Interviewer: The target is a phage XkdN-like protein from Lactobacillales, possibly just one domain of it: MTTSIKDFILKDITSIEETKEIWFPQFKSPFVVRSIGAEEFKKIQDEATITTRNRKTGVSTSKTDGDRLIDLLIAKSVVTPDLSNDELQKAYGTTADAAGTARKMLKAGQYGDLVDEVQKISGFDVDDMVEELKK

The starting design is a 71-residue minibinder: SEEEREENERYIKKYEEELKYAQELIPIAKEMLAKSSDEEEKKELREIISKLEAIAAAAQLNIRLLKEELQ

The predicted pose of the binder on its target:
């Protein structure tokens, strides 16, 4: 059996980041989302995590704010439209709230579909986790 | 509309099942992490736990938003 270093070289290195178009009937253009890699996801988790230190014992505890975690994930993953655009945020009344802008643009079910696709493209699918946990 | 209400209820049921599944898997993954002596396996399990917690958070958020829309 012959092993070549070429076996470890991706055929299309430029496709490391994945994107997907998501069409909603109320808009003429698609949302475009991108995958969130492991390192970026860790930064998002850290930003959404509140660490408190008990001053009497010195023990630190951390709790991730689930709502903020998902808000950051959407804000970072949605490439189109630019959810941080001032004109867009003013139109929906969501200044300084990228994820909230998307929630105002979409029905709750559509926002759920957006979140589902972001998770799927980024490898956060429950079915994938079940497969990874198989011994 | 009534059609929208029924659609939202189907979405809620979907997310409740997903949430239940993630919540059942998290303690399993944590037990595997606690029993592991392999640092590479531990790293993988921590990543799986983090992803499962994100899945659960997303499901909880989506359920809440859908229920608010039904009101």

Where do they meet?

Designer: Two binder helices lie across a mostly helical site. The first runs past the target's K107, D113 and D116 toward V130 and L133. The second covers the target's hydrophobic M129, F124, F41 and I70, ending near A108. All structures and binding effects here, however plausible, are computed rather than measured.

Interviewer: Each step mutates the reference, the best binder so far. Step 1 is L25I+A57Q+R64E+L66M. Binder L25 touches target V130 and L133, A57 touches G66 and I70, R64 pairs with D67, and L66 touches A108. What happens?

Designer: Predicted affinity falls sharply. No reliable pose emerges, so the new contacts are unknown. Glutamate may repel target D67 and glutamine may crowd G66, but neither is tested alone.

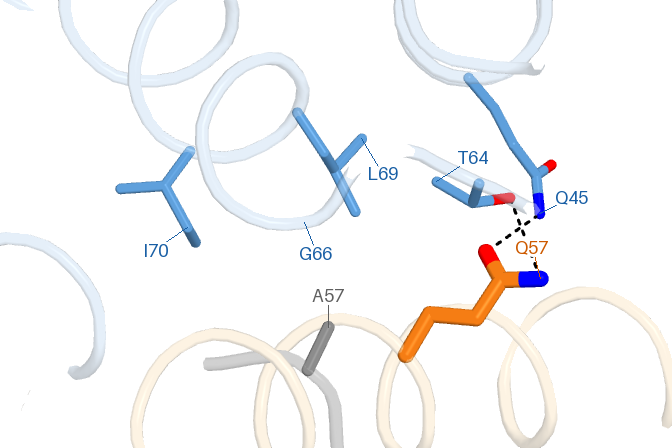
Binder A57Q near target G66 and I70, with the old side chain gray, the new one orange and target residues blue. Only one of the repeated predictions is pictured each time, with dashes for its possible hydrogen bonds; the text follows the consensus of the predictions, so the two can differ.

Interviewer: Step 2 is I48T+K51E+N62F+E69Q. I48 rests on target M129, E132 and L133, and K51 on F124 and M129. N62 grazes Y111, G112, V115 and D116, while E69 hydrogen-bonds to the A108 backbone.

Designer: The modelled interface deteriorates badly. F62 settles against target Y111, G112 and V115, but T48 keeps only M129, E51 only F124, and Q69 loses the hydrogen bond. Binder I55 and L65 also shed contacts. These scattered losses probably outweigh anything the ring adds.

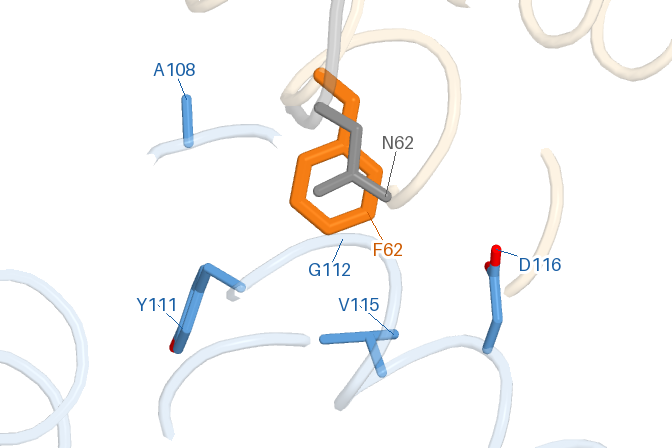
Binder N62F beside target Y111, G112 and V115.

Interviewer: Step 3 is K14R+I55M. K14 forms a salt bridge with target D116, and I55 lies against F124, D125 and V126.

Designer: This is expected to be a weaker binder. M55 trades target D125 for M129, and R14 finds no stable partner. The lost bridge is a plausible cause: keeping a charge need not keep its geometry.

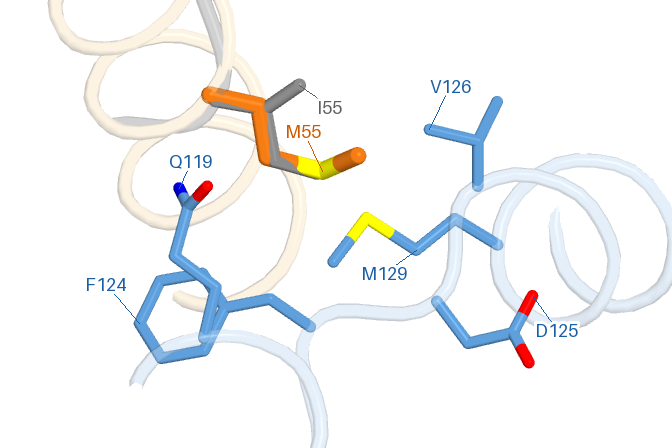
Binder I55M among target F124, D125, V126 and M129.

Interviewer: Step 4 is K14R+L66Y, changing that same lysine and the leucine on target A108.

Designer: It is predicted to weaken binding greatly. R14 again misses target D116. Y66 hydrogen-bonds to D113, while binder Y11 loses its own bond there and binder E4 loses K107. Despite small gains elsewhere, the new tyrosine seems to displace the first helix's contacts.

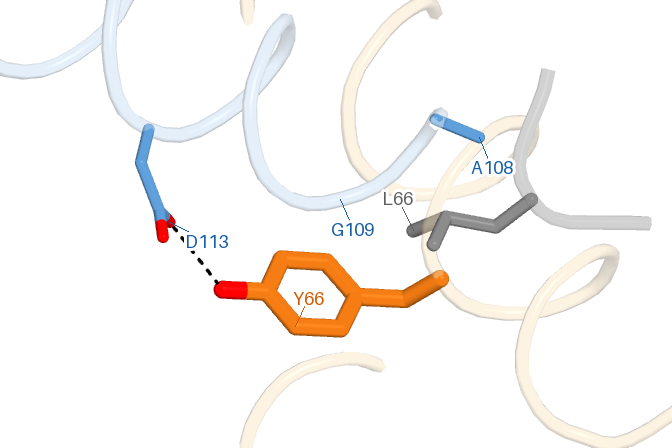
Binder L66Y near target A108, G109 and D113.

Interviewer: Step 5 is Y21F+I48Q+A58V+L65M. Y21 touches target V126 and V130, I48 the patch around M129, A58 touches I70, and L65 touches R103 and Y111.

Designer: Predicted affinity drops steeply, and the binder has no dependable placement. Polar glutamine may suit the greasy M129 patch poorly, but there are no contacts to confirm that.

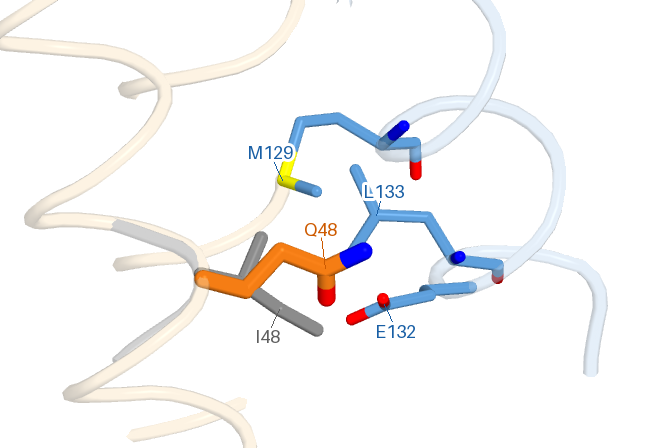
Binder I48Q, overlaid on the reference pose, near target M129, E132 and L133.

Interviewer: Step 6 is L25Q+K51M. The leucine covers target V130 and L133, the lysine F124 and M129.

Designer: The modelled interface deteriorates. Q25 only brushes target L133, M51 retains just F124, and binder A29 slips off L133. Reduced coverage of this hydrophobic stretch is the likely cost, even though methionine is greasier than lysine.

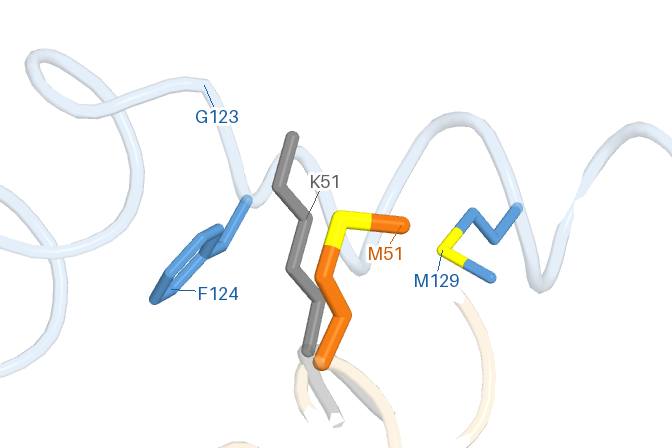
Binder K51M beside target G123, F124 and M129.

Interviewer: Step 7 is M32R+K43A+S50D+A54V. M32 leans on target L133, K43 has no lasting contact, S50 hydrogen-bonds to Q45, and A54 touches F41.

Designer: This is predicted to strengthen binding, and it becomes the reference with all four mutations. R32 hydrogen-bonds to the target's L133 backbone, D50 keeps Q45 and adds F41, and V54 reaches both F41 and F124. A43 stays clear of the target. Valine plausibly fills space between the aromatic rings, though the credit belongs to the set.

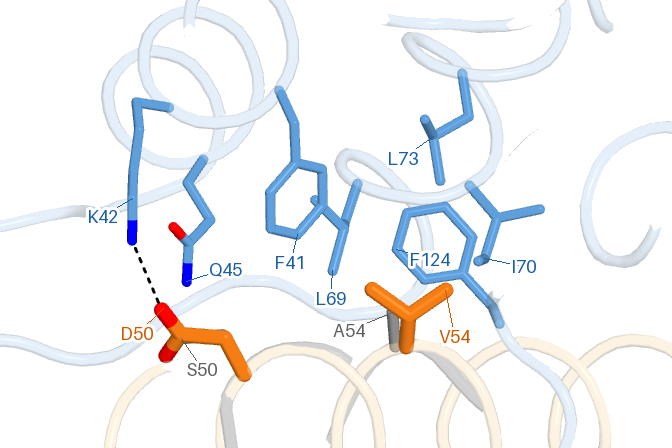
Binder A54V and S50D near target F41, K42, Q45 and F124.

Interviewer: Step 8 is R64Q+L65R. R64 pairs with target D67, and L65 sits against R103 and Y111.

Designer: Expect a much weaker binder. Q64 makes no persistent contact, and R65 leaves target Y111 while placing its positive charge beside R103. Losing an attraction and adding a repulsion probably compound each other.

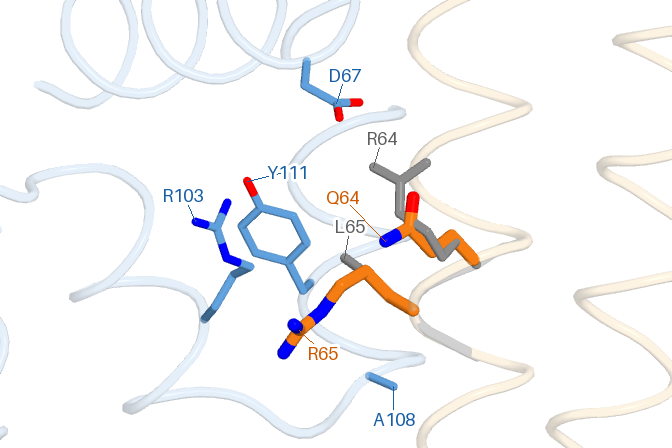
Binder L65R and R64Q near target D67, R103 and Y111.

Interviewer: Step 9 is I48L+L52R+A58Q+L66F. Both I48 and L52 contact target M129, A58 contacts I70, and L66 contacts A108.

Designer: Predicted affinity falls a long way, and the pose is too uncertain to read. Larger polar groups at binder positions 52 and 58 may fit their nonpolar surroundings poorly, but that is conjecture.

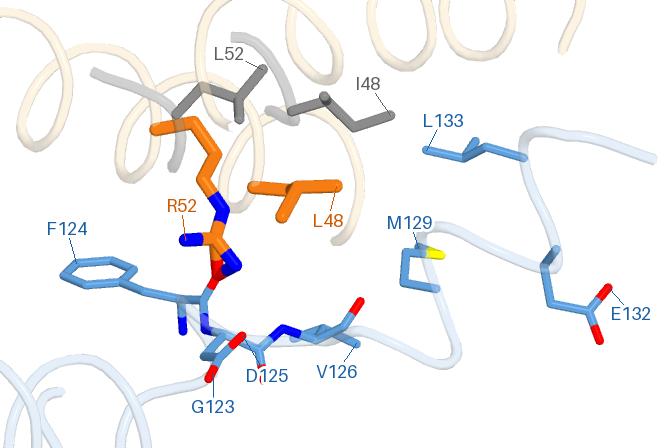
Binder I48L and L52R near target V126, M129 and L133.

Interviewer: Step 10 is Y15K+A29L. Y15 hydrogen-bonds to target D116 and the G112 backbone, while A29 touches L133.

Designer: The pair is predicted to weaken binding. K15 bridges to target D116, but L29 loses L133. Binder Y11 shifts toward G112 and D116, abandoning G109 and D113, and binder E4 loses K107. The new bridge apparently cannot pay for that rearrangement.

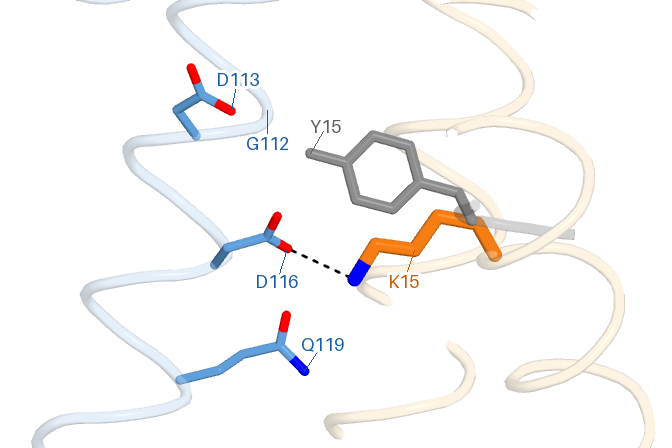
Binder Y15K beside target G112, D113 and D116.

Interviewer: Step 11 is Y21R+N62L. In the current reference, Y21 only skims target V126, and N62 skims Y111, G112, V115 and D116.

Designer: Predicted affinity rises, and both mutations enter the reference. R21 lies along target V126 and forms a salt bridge with D127. L62 nestles against Y111, G112 and V115. Each loose contact gives way to apparently better matched chemistry, although their separate contributions are unknown.

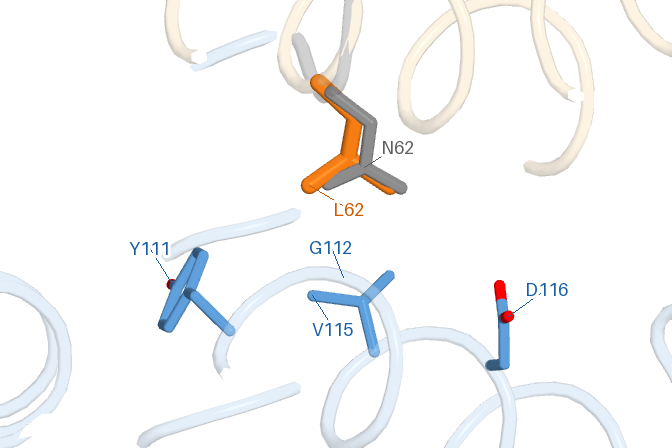
Binder N62L against target Y111, G112 and V115.

Interviewer: Step 12 is Y11F+Y15I. Y11 touches target G109 and hydrogen-bonds to D113, while Y15 bonds to G112 and D116.

Designer: The modelled interface gets worse. F11 touches target G109 and G112 but has no hydroxyl for D113, and I15 disengages. Binder K14's bridge and E69's hydrogen bond also go. The tyrosines probably suit this surface because their rings can lie over glycines while their hydroxyls reach aspartates.

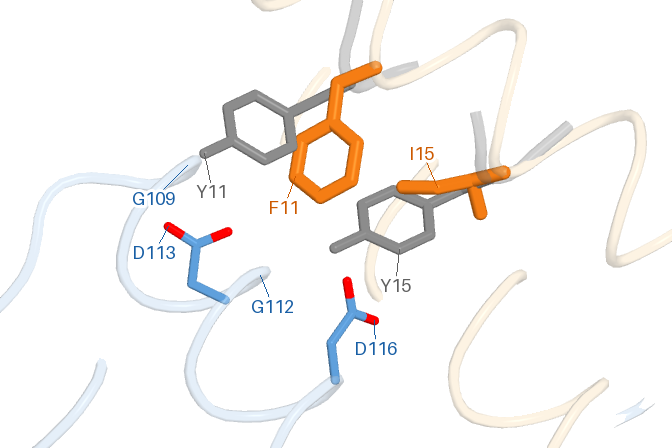
Binder Y11F and Y15I near target G109, G112, D113 and D116.

Interviewer: Step 13 is L61I+L62V. L61 touches target I70, and L62 covers Y111, G112 and V115.

Designer: Predicted affinity is essentially unchanged, so the reference stays. I61 keeps target I70 and adds D67, while V62 keeps G112 and V115 but loses Y111. Either both hydrophobic swaps are tolerated or their effects offset.

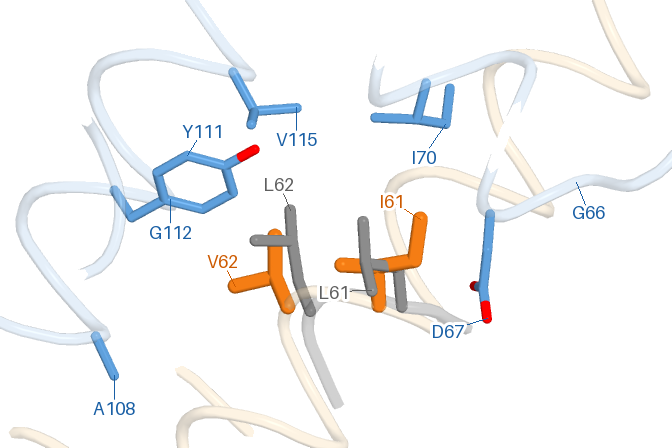
Binder L62V and L61I near target D67, I70, G112 and V115.

Interviewer: Step 14 is E4S+R32K+L62A+R64E. E4 pairs with target K107, and R32 now bonds to the backbones of L133 and K135. L62 covers the V115 patch, and R64 pairs with D67.

Designer: This is expected to bind more weakly. S4 and A62 lose their contacts, K32 holds only target L133, and E64 puts a negative charge next to D67. Any of these could contribute.

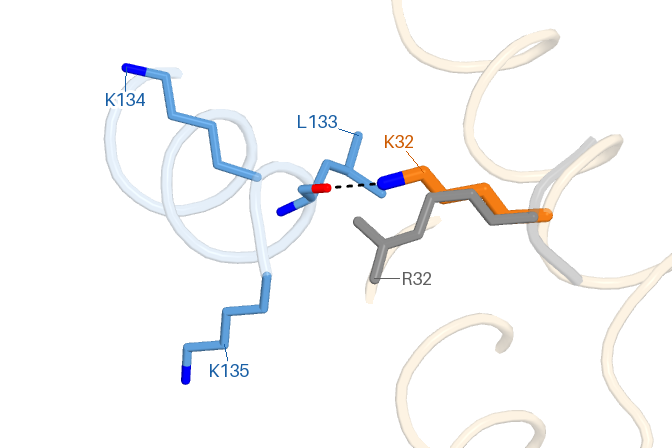
Binder R32K beside target L133, K134 and K135.

Interviewer: Step 15 is E4Q+L25K+A29V+I55V. E4 pairs with target K107, L25 touches V130 and L133, A29 touches L133, and I55 spans F124 to V126.

Designer: The modelled interface is about as good as before, and the reference is retained. Q4 hardly reaches target K107, K25 keeps V130, V29 keeps L133, and V55 keeps only V126. Binder L52 gains V126, but other contacts fade. The contacts don't readily explain why so much loss is tolerated.

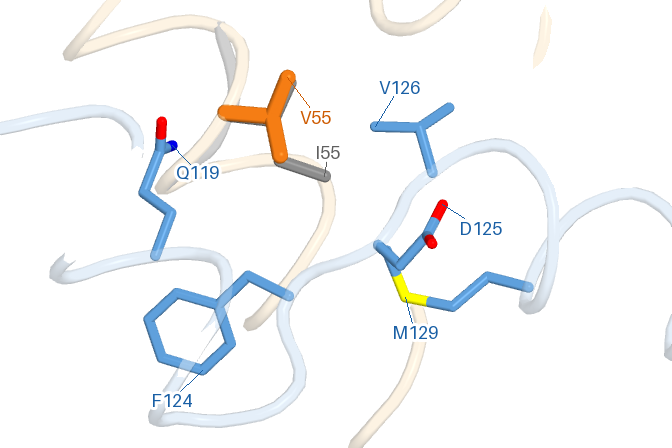
Binder I55V near target F124, D125 and V126.

Interviewer: Step 16 is K51E+L61K. K51 lies over target F124 and M129, and L61 over I70.

Designer: Predicted affinity falls. E51 preserves both contacts, and K61 keeps target I70 while bridging to D67 and D71. However, K61 also approaches positive R103. That repulsion, or the cost of shielding charges from water, may cancel the bridges, and the charge reversal at 51 may matter too.

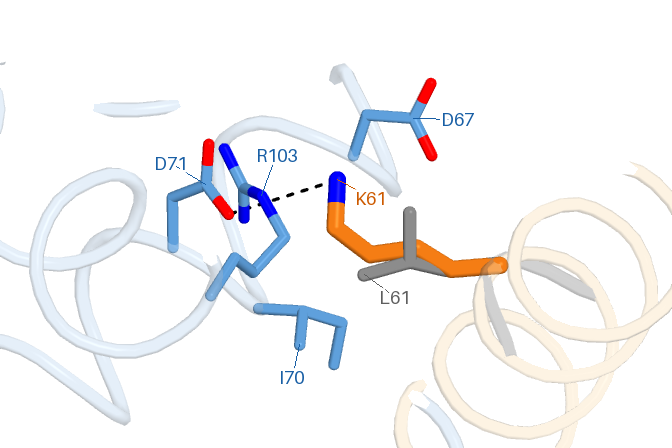
Binder K61, from L61K, among target D67, I70, D71 and R103.

Interviewer: Step 17 is R21Q+R32M+L62A+R64K. The arginines engage target D127, the L133 and K135 backbones, and D67, respectively, and L62 covers the V115 patch.

Designer: The combination is predicted to weaken binding. K64 preserves the bridge to target D67, but Q21 keeps only V126, M32 swaps hydrogen bonds for contact with L133, and A62 again touches nothing consistently. This undoes several features of the earlier gains, which probably explains the decline.

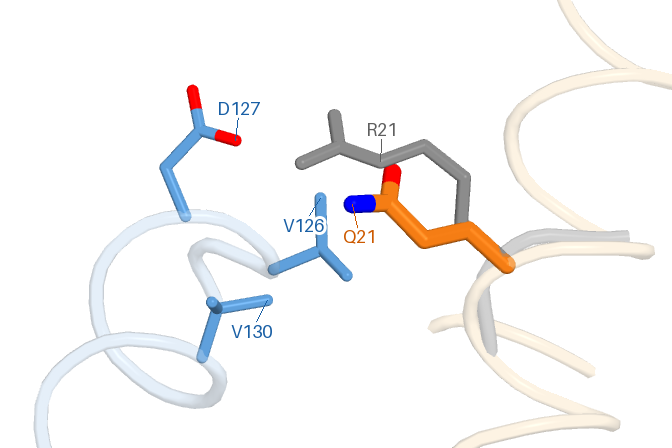
Binder R21Q near target V126, D127 and V130.

Interviewer: Step 18 is A57L+A58V. Both alanines face target I70, and A57 also meets G66.

Designer: The modelled interface deteriorates. L57 moves off to target T64, V58 touches I70 and Q119, and binder L61 and L65 shift their contacts. The helix seems to sit close here, so extra bulk may force it to reseat.

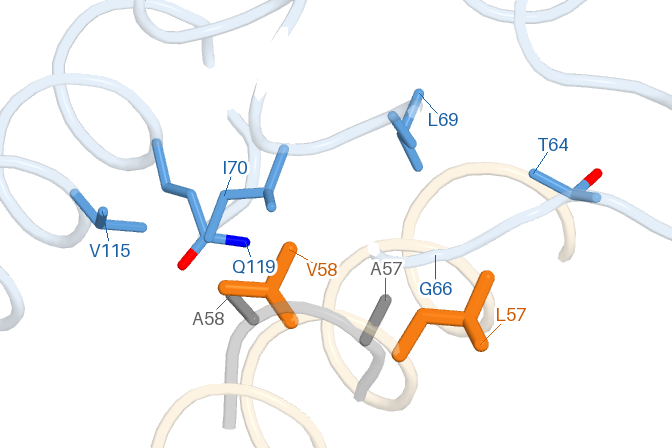
Binder A58V and A57L near target T64, G66, I70 and Q119.

Interviewer: Step 19 is E4Y+L52R+A58R+L66Q. The original residues contact target K107, M129, I70 and A108, in that order.

Designer: Predicted affinity falls heavily. Y4 loses contact and Q66 stays on target A108. R52 leaves M129 for a bridge with D127, and R58 leaves I70 for V115 and the G112 backbone. Binder Y11 and K14 lose their aspartate partners. The new polar links seem a poor exchange for that packing and network.

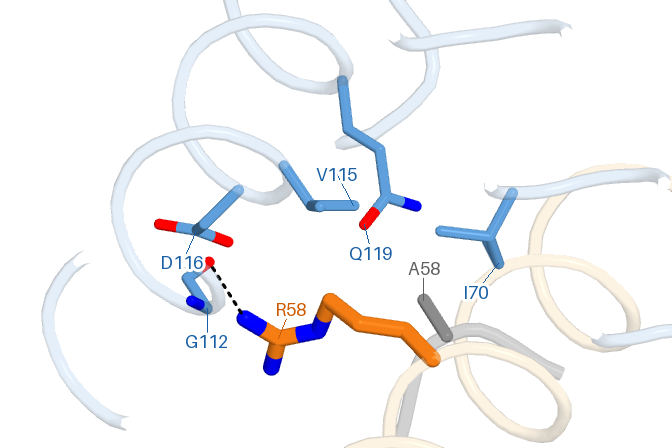
Binder A58R near target I70, G112 and V115.

Interviewer: Which design comes out best overall?

Designer: The reference from step 11, carrying Y21R+M32R+K43A+S50D+A54V+N62L. It is expected to be a stronger binder than the start, and its interface is confidently modelled, with binder D50 also bridging to target K42. Its sequence is: SEEEREENERYIKKYEEELKRAQELIPIAKERLAKSSDEEEKAELREIIDKLEVIAAAAQLLIRLLKEELQ

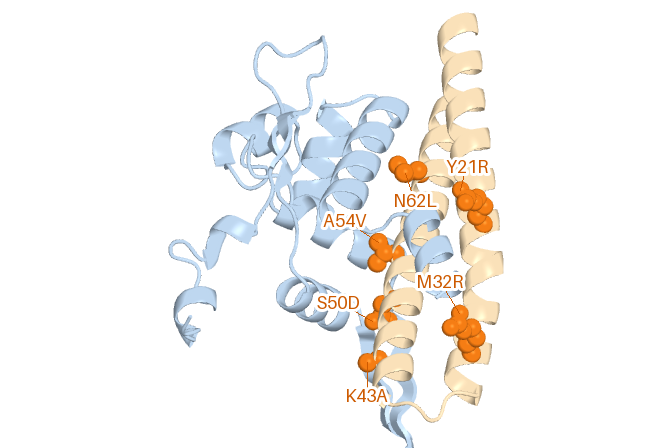
The whole final complex, with the target pale blue, the binder pale orange and side chains that differ from the start as orange spheres.

Interviewer: What does this target want from a binder?

Designer: The predictions favor a hydrophobic second helix: I48 and L52 on target M129, V54 between F41 and F124, leucine or isoleucine at 61 on I70, leucine or valine at 62 on V115, and L65 and L66 near Y111 and A108. Binder positions 57 and 58 seem best kept as alanines.

Around that core, they favor binder Y11, K14 and Y15 facing target D113 and D116, arginines at 21 and 32 for D127 and the target's terminal backbone, D50 near K42 and Q45, K51 over F124 and M129, and a positive residue at 64 for D67. Binder positions 4, 25, 29 and 55 tolerate some change.

They disfavor positive charge near target R103, negative charge facing D67, bulk over G66 and I70, and new salt bridges bought by disrupting existing contacts. Since the mutations come in groups, these are preferences inferred from combinations, and none is established for a single residue.